Substitutions in a minibinder against a TusA family sulfurtransferase

The starting design, a 64-residue helical minibinder, lay with its first helix across a helical face of the target, a TusA family sulfurtransferase from Thermoproteota. All structures and binding outcomes described here were computed, and none was measured.

Target sequence: MSSDRYSPKVKLDVRGYVCPYPVLMTIKALEGLKPGEVLEVIFDNPPTCENLPPAVKREGHEVISLEDIEPGVWKAMVRKRRL

Starting design: GKKEYSSRDLRIMAEVNDRFMKDPKKLKLFDELARENYGNSLDDFIDKFWAKYPKEVAEVKKEF

In silico complex, binder last:
């Protein structure tokens, strides 16, 4: 049984984009979400693994998970801040 | 110490990025700088972008 505890409201696929595009596009997408909604971000740019979490945390959002989904491809799940 | 940009600054940059992506000439400029700064931190990129395109950033800042 797959664990689907975090059903994203919006899925953002930014594969093919390099730093800083994935992070900036994520911040923009989060602006359109309601408090507590989840954004799924798919990226294949290795520096984004280091740049994305601090940026969204600085905005007050929660990084639920950041995981490899296949070689060179990552999925971040981010919850829009409630306050 | 290196500058660490605020939440407001990050949202300004996200808006600038969104606008540059919608204009082919501006997208080309953004891409050039992104390639020149591959692997740099987001804050380092913002610092270089704001120094190079201050008018474009100022236009967006008026709305924030």
């Amino acid at each position: 049984m797959s664990s689907d505890r975090y059903s994203p409201k919006v899925k953002l696929d930014v594969r093919g984009y390099v730093c800083p595009y994935p992070v900036l596009m994520t911040i923009k997408a989060l602006e359109g979400l309601k408090p507590g909604e989840v954004l799924e971000v798919i990226f294949d740019n290795p520096p984004t693994c280091e740049n994305l979490p601090p940026a969204v945390k600085r905005e007050g959002h929660e990084v639920i998970s950041l995981e490899d989904i296949e070689p060179g491809v990552w999925k971040a799940m981010v919850r829009k801040r409630r306050l | 110490g290196k500058k660490e940009y605020s939440s407001r600054d990050l949202r300004i940059m996200a808006e600038v990025n969104d606008r540059f992506m919608k204009d082919p000439k501006k997208l080309k400029l953004f891409d050039e700088l992104a390639r020149e700064n591959y692997g740099n931190s987001l804050d380092d990129f913002i610092d270089k972008f704001w120094a190079k395109y201050p008018k474009e950033v100022a236009e967006v800042k008026k709305e924030f």

Binder Leu10, Met13 and Ala14 covered a hydrophobic patch around target Leu24 and Ile27, flanked by salt bridges to target Lys28, Arg58 and Glu59. The binder's second and third helices met target Pro20 and Tyr21 through Phe30 and Phe45. All substitutions below refer to the binder, and each design was built on and compared with the best design so far.

1. Glu4→Ile/Leu42→Ile gave a gain in predicted affinity. Position 4, in the N-terminal loop, gave up its salt bridge and only grazed target Arg58, while Ile42 in helix 3 lay against target Leu24 as leucine had. Binder Phe30 also reached Leu24, suggesting that improved packing outweighed the lost charge pair. Both substitutions were carried forward.

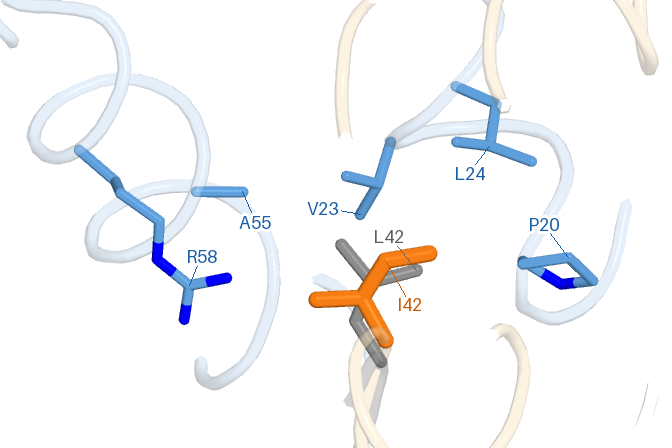
Leu42→Ile near target Pro20, Leu24 and Ala55, with the old side chain gray, the new one orange and target residues blue. Dashes in these pictures mark polar contacts in a single prediction; some don't hold up in repeat predictions, and the text doesn't count them.

2. Bearing Ser7→Asp/Leu10→Phe, the binder was predicted to bind far less strongly and could not be placed reliably. Ser7 had hydrogen-bonded to target Glu59, which might repel an aspartate. Leu10 had nestled among target Ile27, Ala55, Arg58 and Glu59, where a rigid ring may not fit.

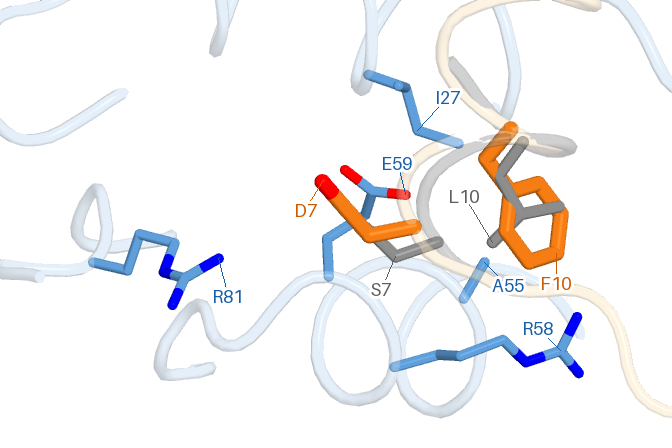
Leu10→Phe and Ser7→Asp, laid onto the earlier pose, beside target Ile27, Ala55, Arg58 and Glu59.

3. The computed consequence of Tyr38→Trp/Phe45→Ile was a large loss, with no dependable model of the complex. Loop residue Tyr38 had made no stable target contact, whereas Phe45 had rested on target Pro20. Aromatic faces stack well on proline, so losing that ring was a possible cause, although the tryptophan could also have contributed.

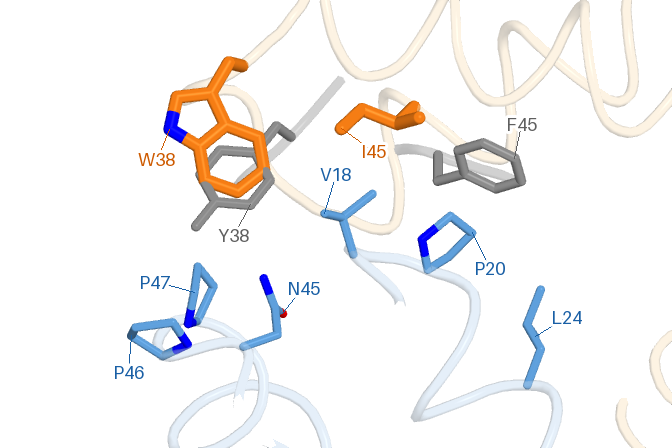
Tyr38→Trp and Phe45→Ile, laid onto the earlier pose, near target Val18, Pro20 and Pro47.

4. With Leu10→Val/Ala34→Glu in place, predicted binding was much worse and the placement uncertain. Valine may have been too short to span target Ile27 and Ala55. Ala34, in helix 2, had just brushed target Cys19, Pro20 and Tyr21, a largely nonpolar setting with little to offer a carboxylate.

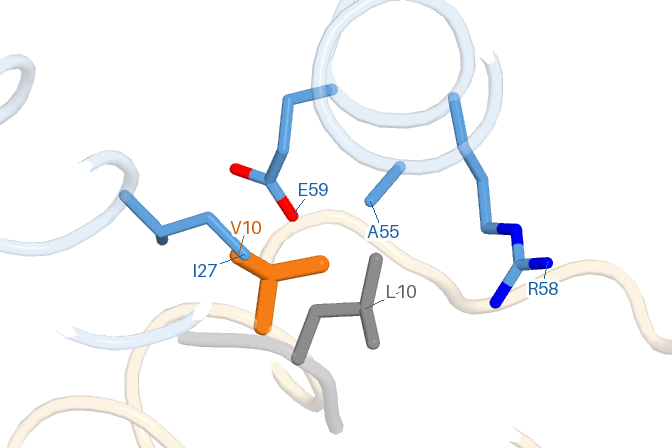
Leu10→Val, laid onto the earlier pose, among target Ile27, Ala55, Arg58 and Glu59.

5. Met13→Ile/Glu15→Arg brought a steep fall in predicted affinity and left no trustworthy bound arrangement. Met13 had covered target Leu24, which a shorter, branched side chain might do less well. Glu15 had paired with target Lys28, and arginine would oppose that charge, even if it relieved repulsion from nearby target Glu31.

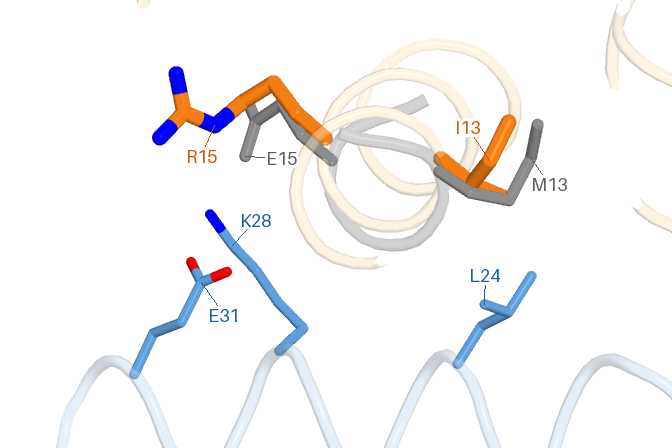
Glu15→Arg and Met13→Ile, laid onto the earlier pose, facing target Leu24, Lys28 and Glu31.

6. Carrying Asn17→Met/Glu59→Lys, the binder was expected to bind more strongly. Asn17 in helix 1 had set a polar amide against target Tyr21 and Leu24; methionine kept those contacts and extended to target Met25. A flexible, nonpolar chain probably suited this surface better, though an indirect effect of binder position 59, which had no persistent target contact in either form, could not be excluded. Both substitutions were retained.

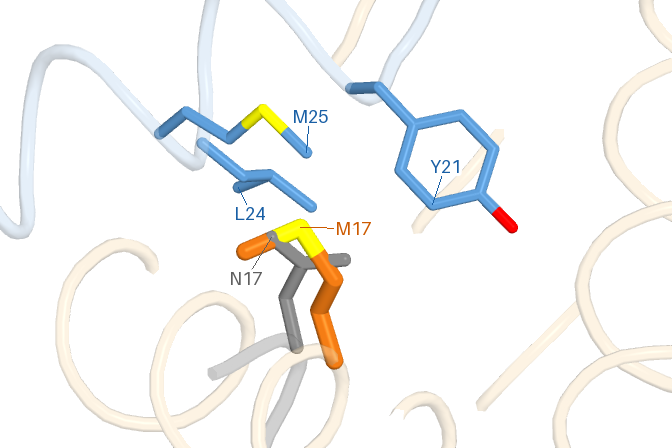
Asn17→Met against target Tyr21, Leu24 and Met25.

7. Ser7→Ala/Val16→Leu/Asp18→Glu made little difference to modelled binding. Alanine lay against target Glu59 as serine had, Glu18 preserved the salt bridge to target Lys28, and position 16 stayed clear of the target. Binder Tyr38 lost a hydrogen bond it had by then formed with target Asn45. The design was not carried forward.

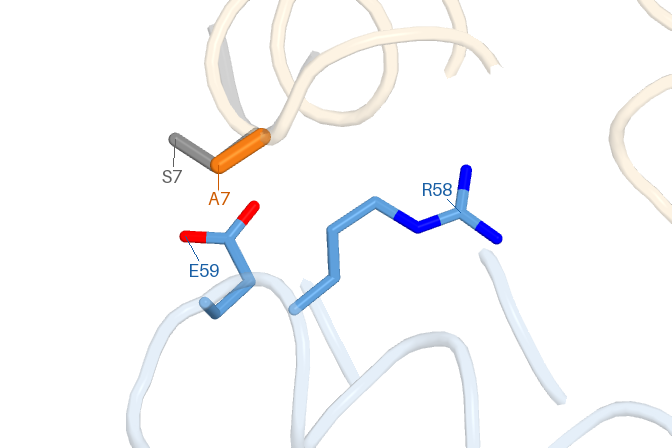
Ser7→Ala beside target Arg58 and Glu59.

8. With Leu10→His/Phe45→Ile, the binder was predicted to bind far worse, and its position could not be assigned with confidence. Histidine brought a polar ring to leucine's place between target Ile27 and Ala55, while isoleucine removed the aromatic face from target Pro20. Either could have unseated the binder.

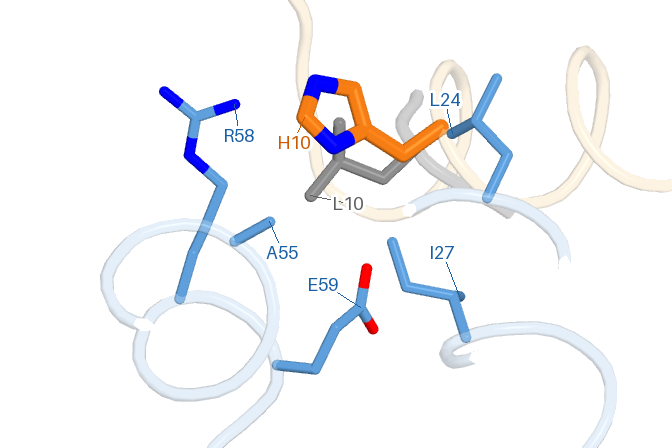
Leu10→His among target Leu24, Ile27, Ala55, Arg58 and Glu59.

9. Glu15→Asp/Leu27→Phe/Ala34→Gln caused a large drop in predicted affinity. Asp15 still paired with target Lys28, and Gln34 gained packing against target Pro20 and a hydrogen bond to the backbone of target Val18. However, Phe27 lost leucine's marginal contact with target Tyr21, and binder Phe30 and Asp31 lost their packing and hydrogen bond, respectively, to that ring. The bulkier residues may have shifted helix 2 away from it.

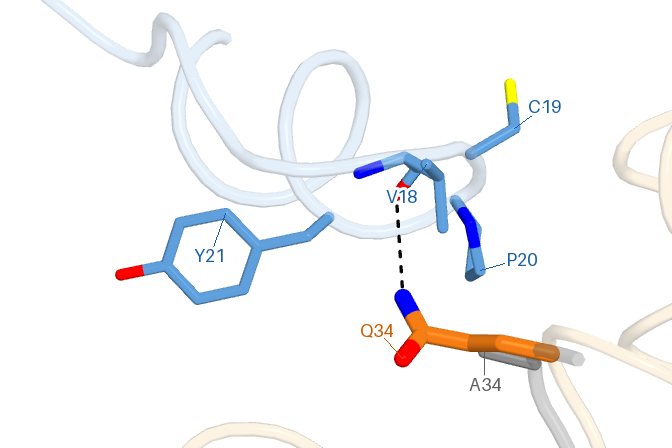
Ala34→Gln next to target Val18, Cys19, Pro20 and Tyr21.

10. Bearing Ser7→Ala/Asp18→Glu/Leu27→His, the binder was predicted to bind more strongly. Ala7 still met target Glu59, Glu18 still paired with target Lys28, and His27, like leucine, only skimmed target Tyr21, so the contacts did not explain the gain. Comparison with design 7 pointed to His27 or to keeping Val16, without separating the two. All three substitutions were carried forward.

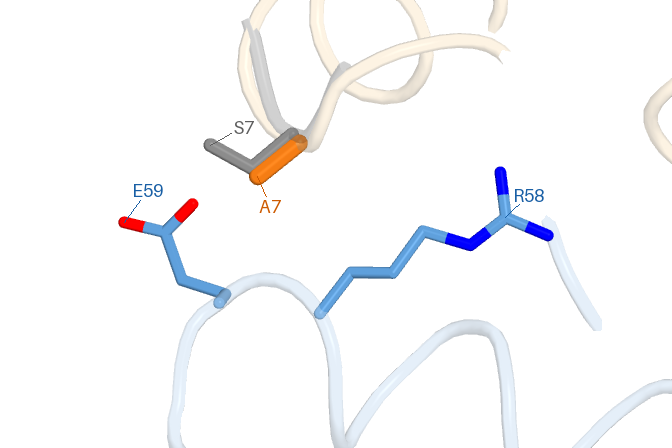
Ser7→Ala alongside target Arg58 and Glu59.

11. The modelled result of Glu18→Arg/Phe45→Tyr was a large loss, with no reliable docking arrangement. Arginine put a positive charge where glutamate had paired with target Lys28. Tyrosine preserved the ring that had met target Pro20 but added a hydroxyl, which may have lacked room or a partner.

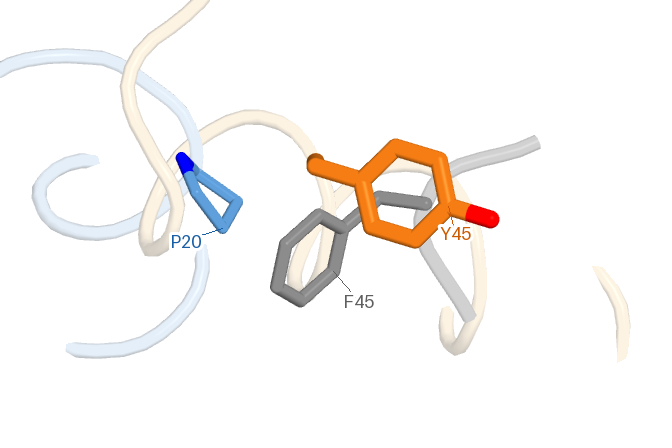
Phe45→Tyr, laid onto the earlier pose, next to target Pro20.

12. With Tyr5→Gln/Met17→Trp in place, the binder was expected to bind much worse. Gln5 kept the backbone hydrogen bond to target Arg58, and Trp17 added target Lys28 to methionine's contacts. Yet binder Ala14 lost target Leu24, binder Met21 lost target Met25, and binder Tyr38 lost its bond to target Asn45. The indole may have propped its neighbours off the surface.

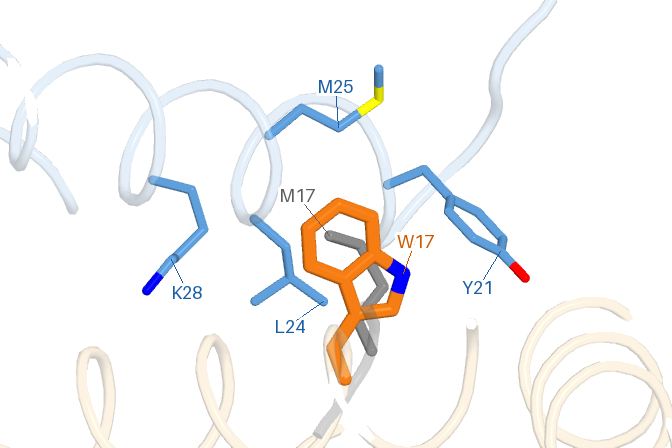
Met17→Trp against target Tyr21, Leu24, Met25 and Lys28.

13. Met17→Phe/Tyr38→Trp sharply reduced predicted affinity. Phe17 touched the same residues as methionine, but binder Ala14 and Met21 lost the same contacts as in design 12, again suggesting crowding by a ring. Tyr38 had lain against target Val18, Cys19 and Pro47 and hydrogen-bonded to target Asn45; tryptophan, lacking the hydroxyl, kept only Val18.

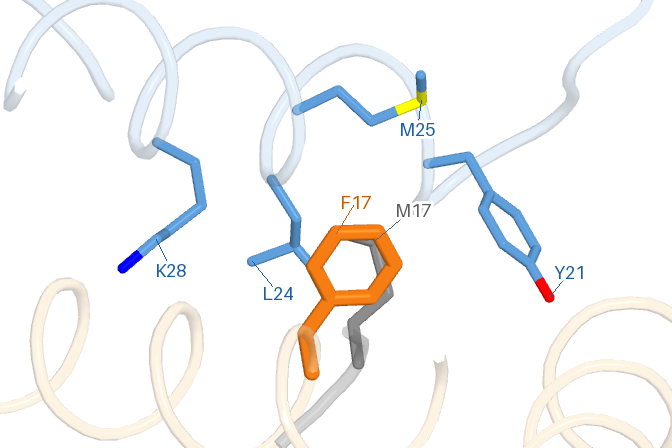
Met17→Phe against target Tyr21, Leu24, Met25 and Lys28.

14. Carrying Ala7→Met/Leu10→Lys/Phe45→Arg, the binder was computed to bind far less strongly and had no dependable placement. Methionine added bulk beside target Glu59. Lysine and arginine put charges where nonpolar side chains had covered target Ile27 and Pro20, and Lys10 would also lie near target Arg58. Burying unpaired charges probably carried a cost.

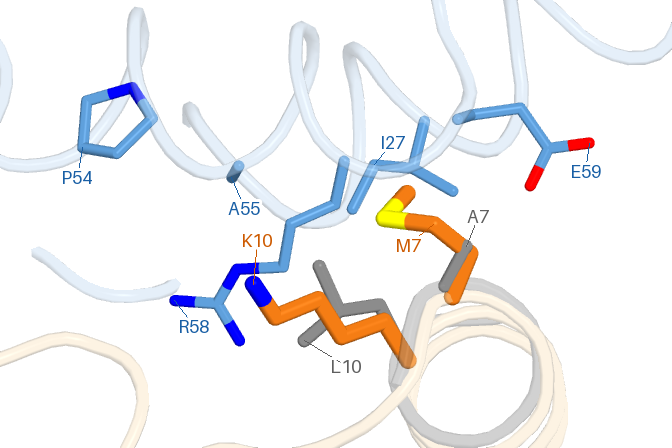
Leu10→Lys and Ala7→Met, laid onto the earlier pose, near target Ile27, Ala55, Arg58 and Glu59.

15. The predicted consequence of Ile4→Leu/Ala34→Val was a loss. Leu4 remained at the fringe of target Arg58. Val34 pressed on target Pro20 and Tyr21, but binder Phe30 lost Pro20 and binder Tyr38 lost target Asn45 and Pro47. Even this modest enlargement appeared to displace more useful contacts.

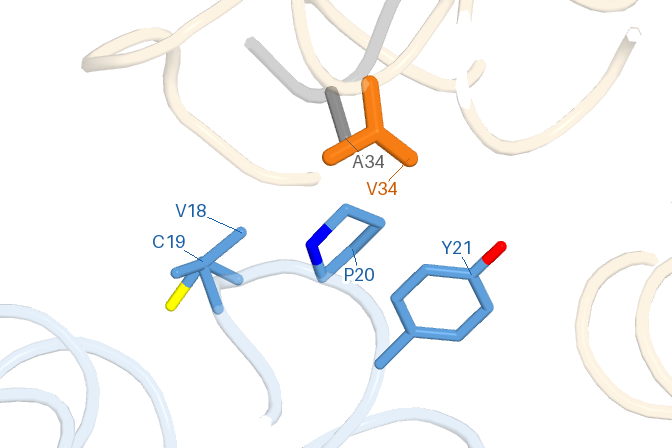
Ala34→Val next to target Val18, Cys19, Pro20 and Tyr21.

16. With Tyr5→Asp/Arg11→Ile/Asn40→Leu, expected binding was far worse. Ile11 lay against target Ile27, Lys28 and Glu31 but could not replace arginine's salt bridge to target Glu59. The backbone hydrogen bonds from position 5 to target Arg58 and from loop position 40 to target Asn51 disappeared, and binder Leu10 lost target Ala55 and Arg58. This edge of the interface seemed to have loosened.

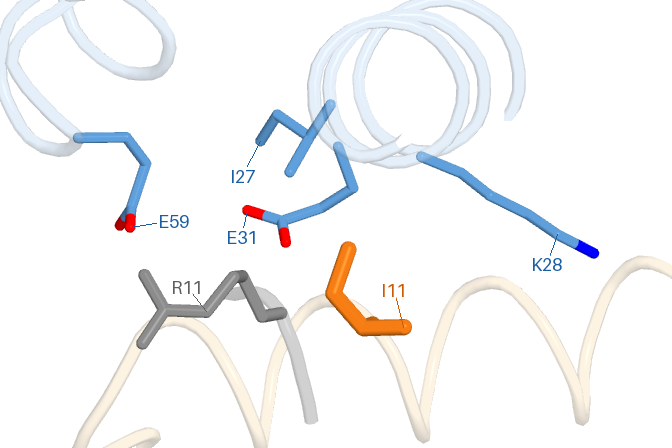
Arg11→Ile facing target Ile27, Lys28, Glu31 and Glu59.

Design 10 was the best overall, with a confidently modelled interface and far stronger predicted binding than the starting design. It combined Glu4→Ile/Ser7→Ala/Asn17→Met/Asp18→Glu/Leu27→His/Leu42→Ile/Glu59→Lys.

Final sequence: GKKIYSARDLRIMAEVMERFMKDPKKHKLFDELARENYGNSIDDFIDKFWAKYPKEVAKVKKEF

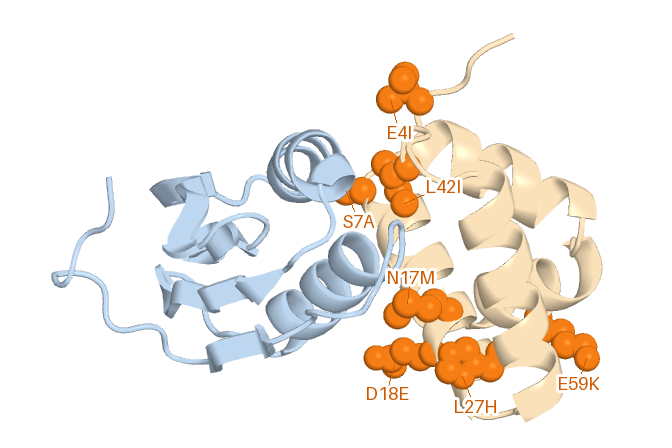
The final complex, with the target pale blue, the binder pale orange and side chains that differ from the start as orange spheres.

Because substitutions were always made in groups, preferences at single positions remained inferences. The predictions favored a closely fitted hydrophobic core: binder Leu10 between target Ile27 and Ala55, Met13, Ala14 and Ile42 around target Leu24, and flexible Met17 and Met21 over target Tyr21 and Met25. Around target Pro20 they favored phenylalanine at binder positions 30 and 45, a small Ala34, and Tyr38 reaching target Asn45. At the rim they favored acidic residues at 15 and 18 for target Lys28, Arg11 for target Glu59 and Asp43 for target Arg58, together with hydrogen bonds from binder Asp31 to target Tyr21 and from the binder backbone to target Asn51 and Arg58. They argued against replacing Leu10 or Phe45, placing an aromatic ring at 17, enlarging position 34, or presenting a positive charge to target Lys28.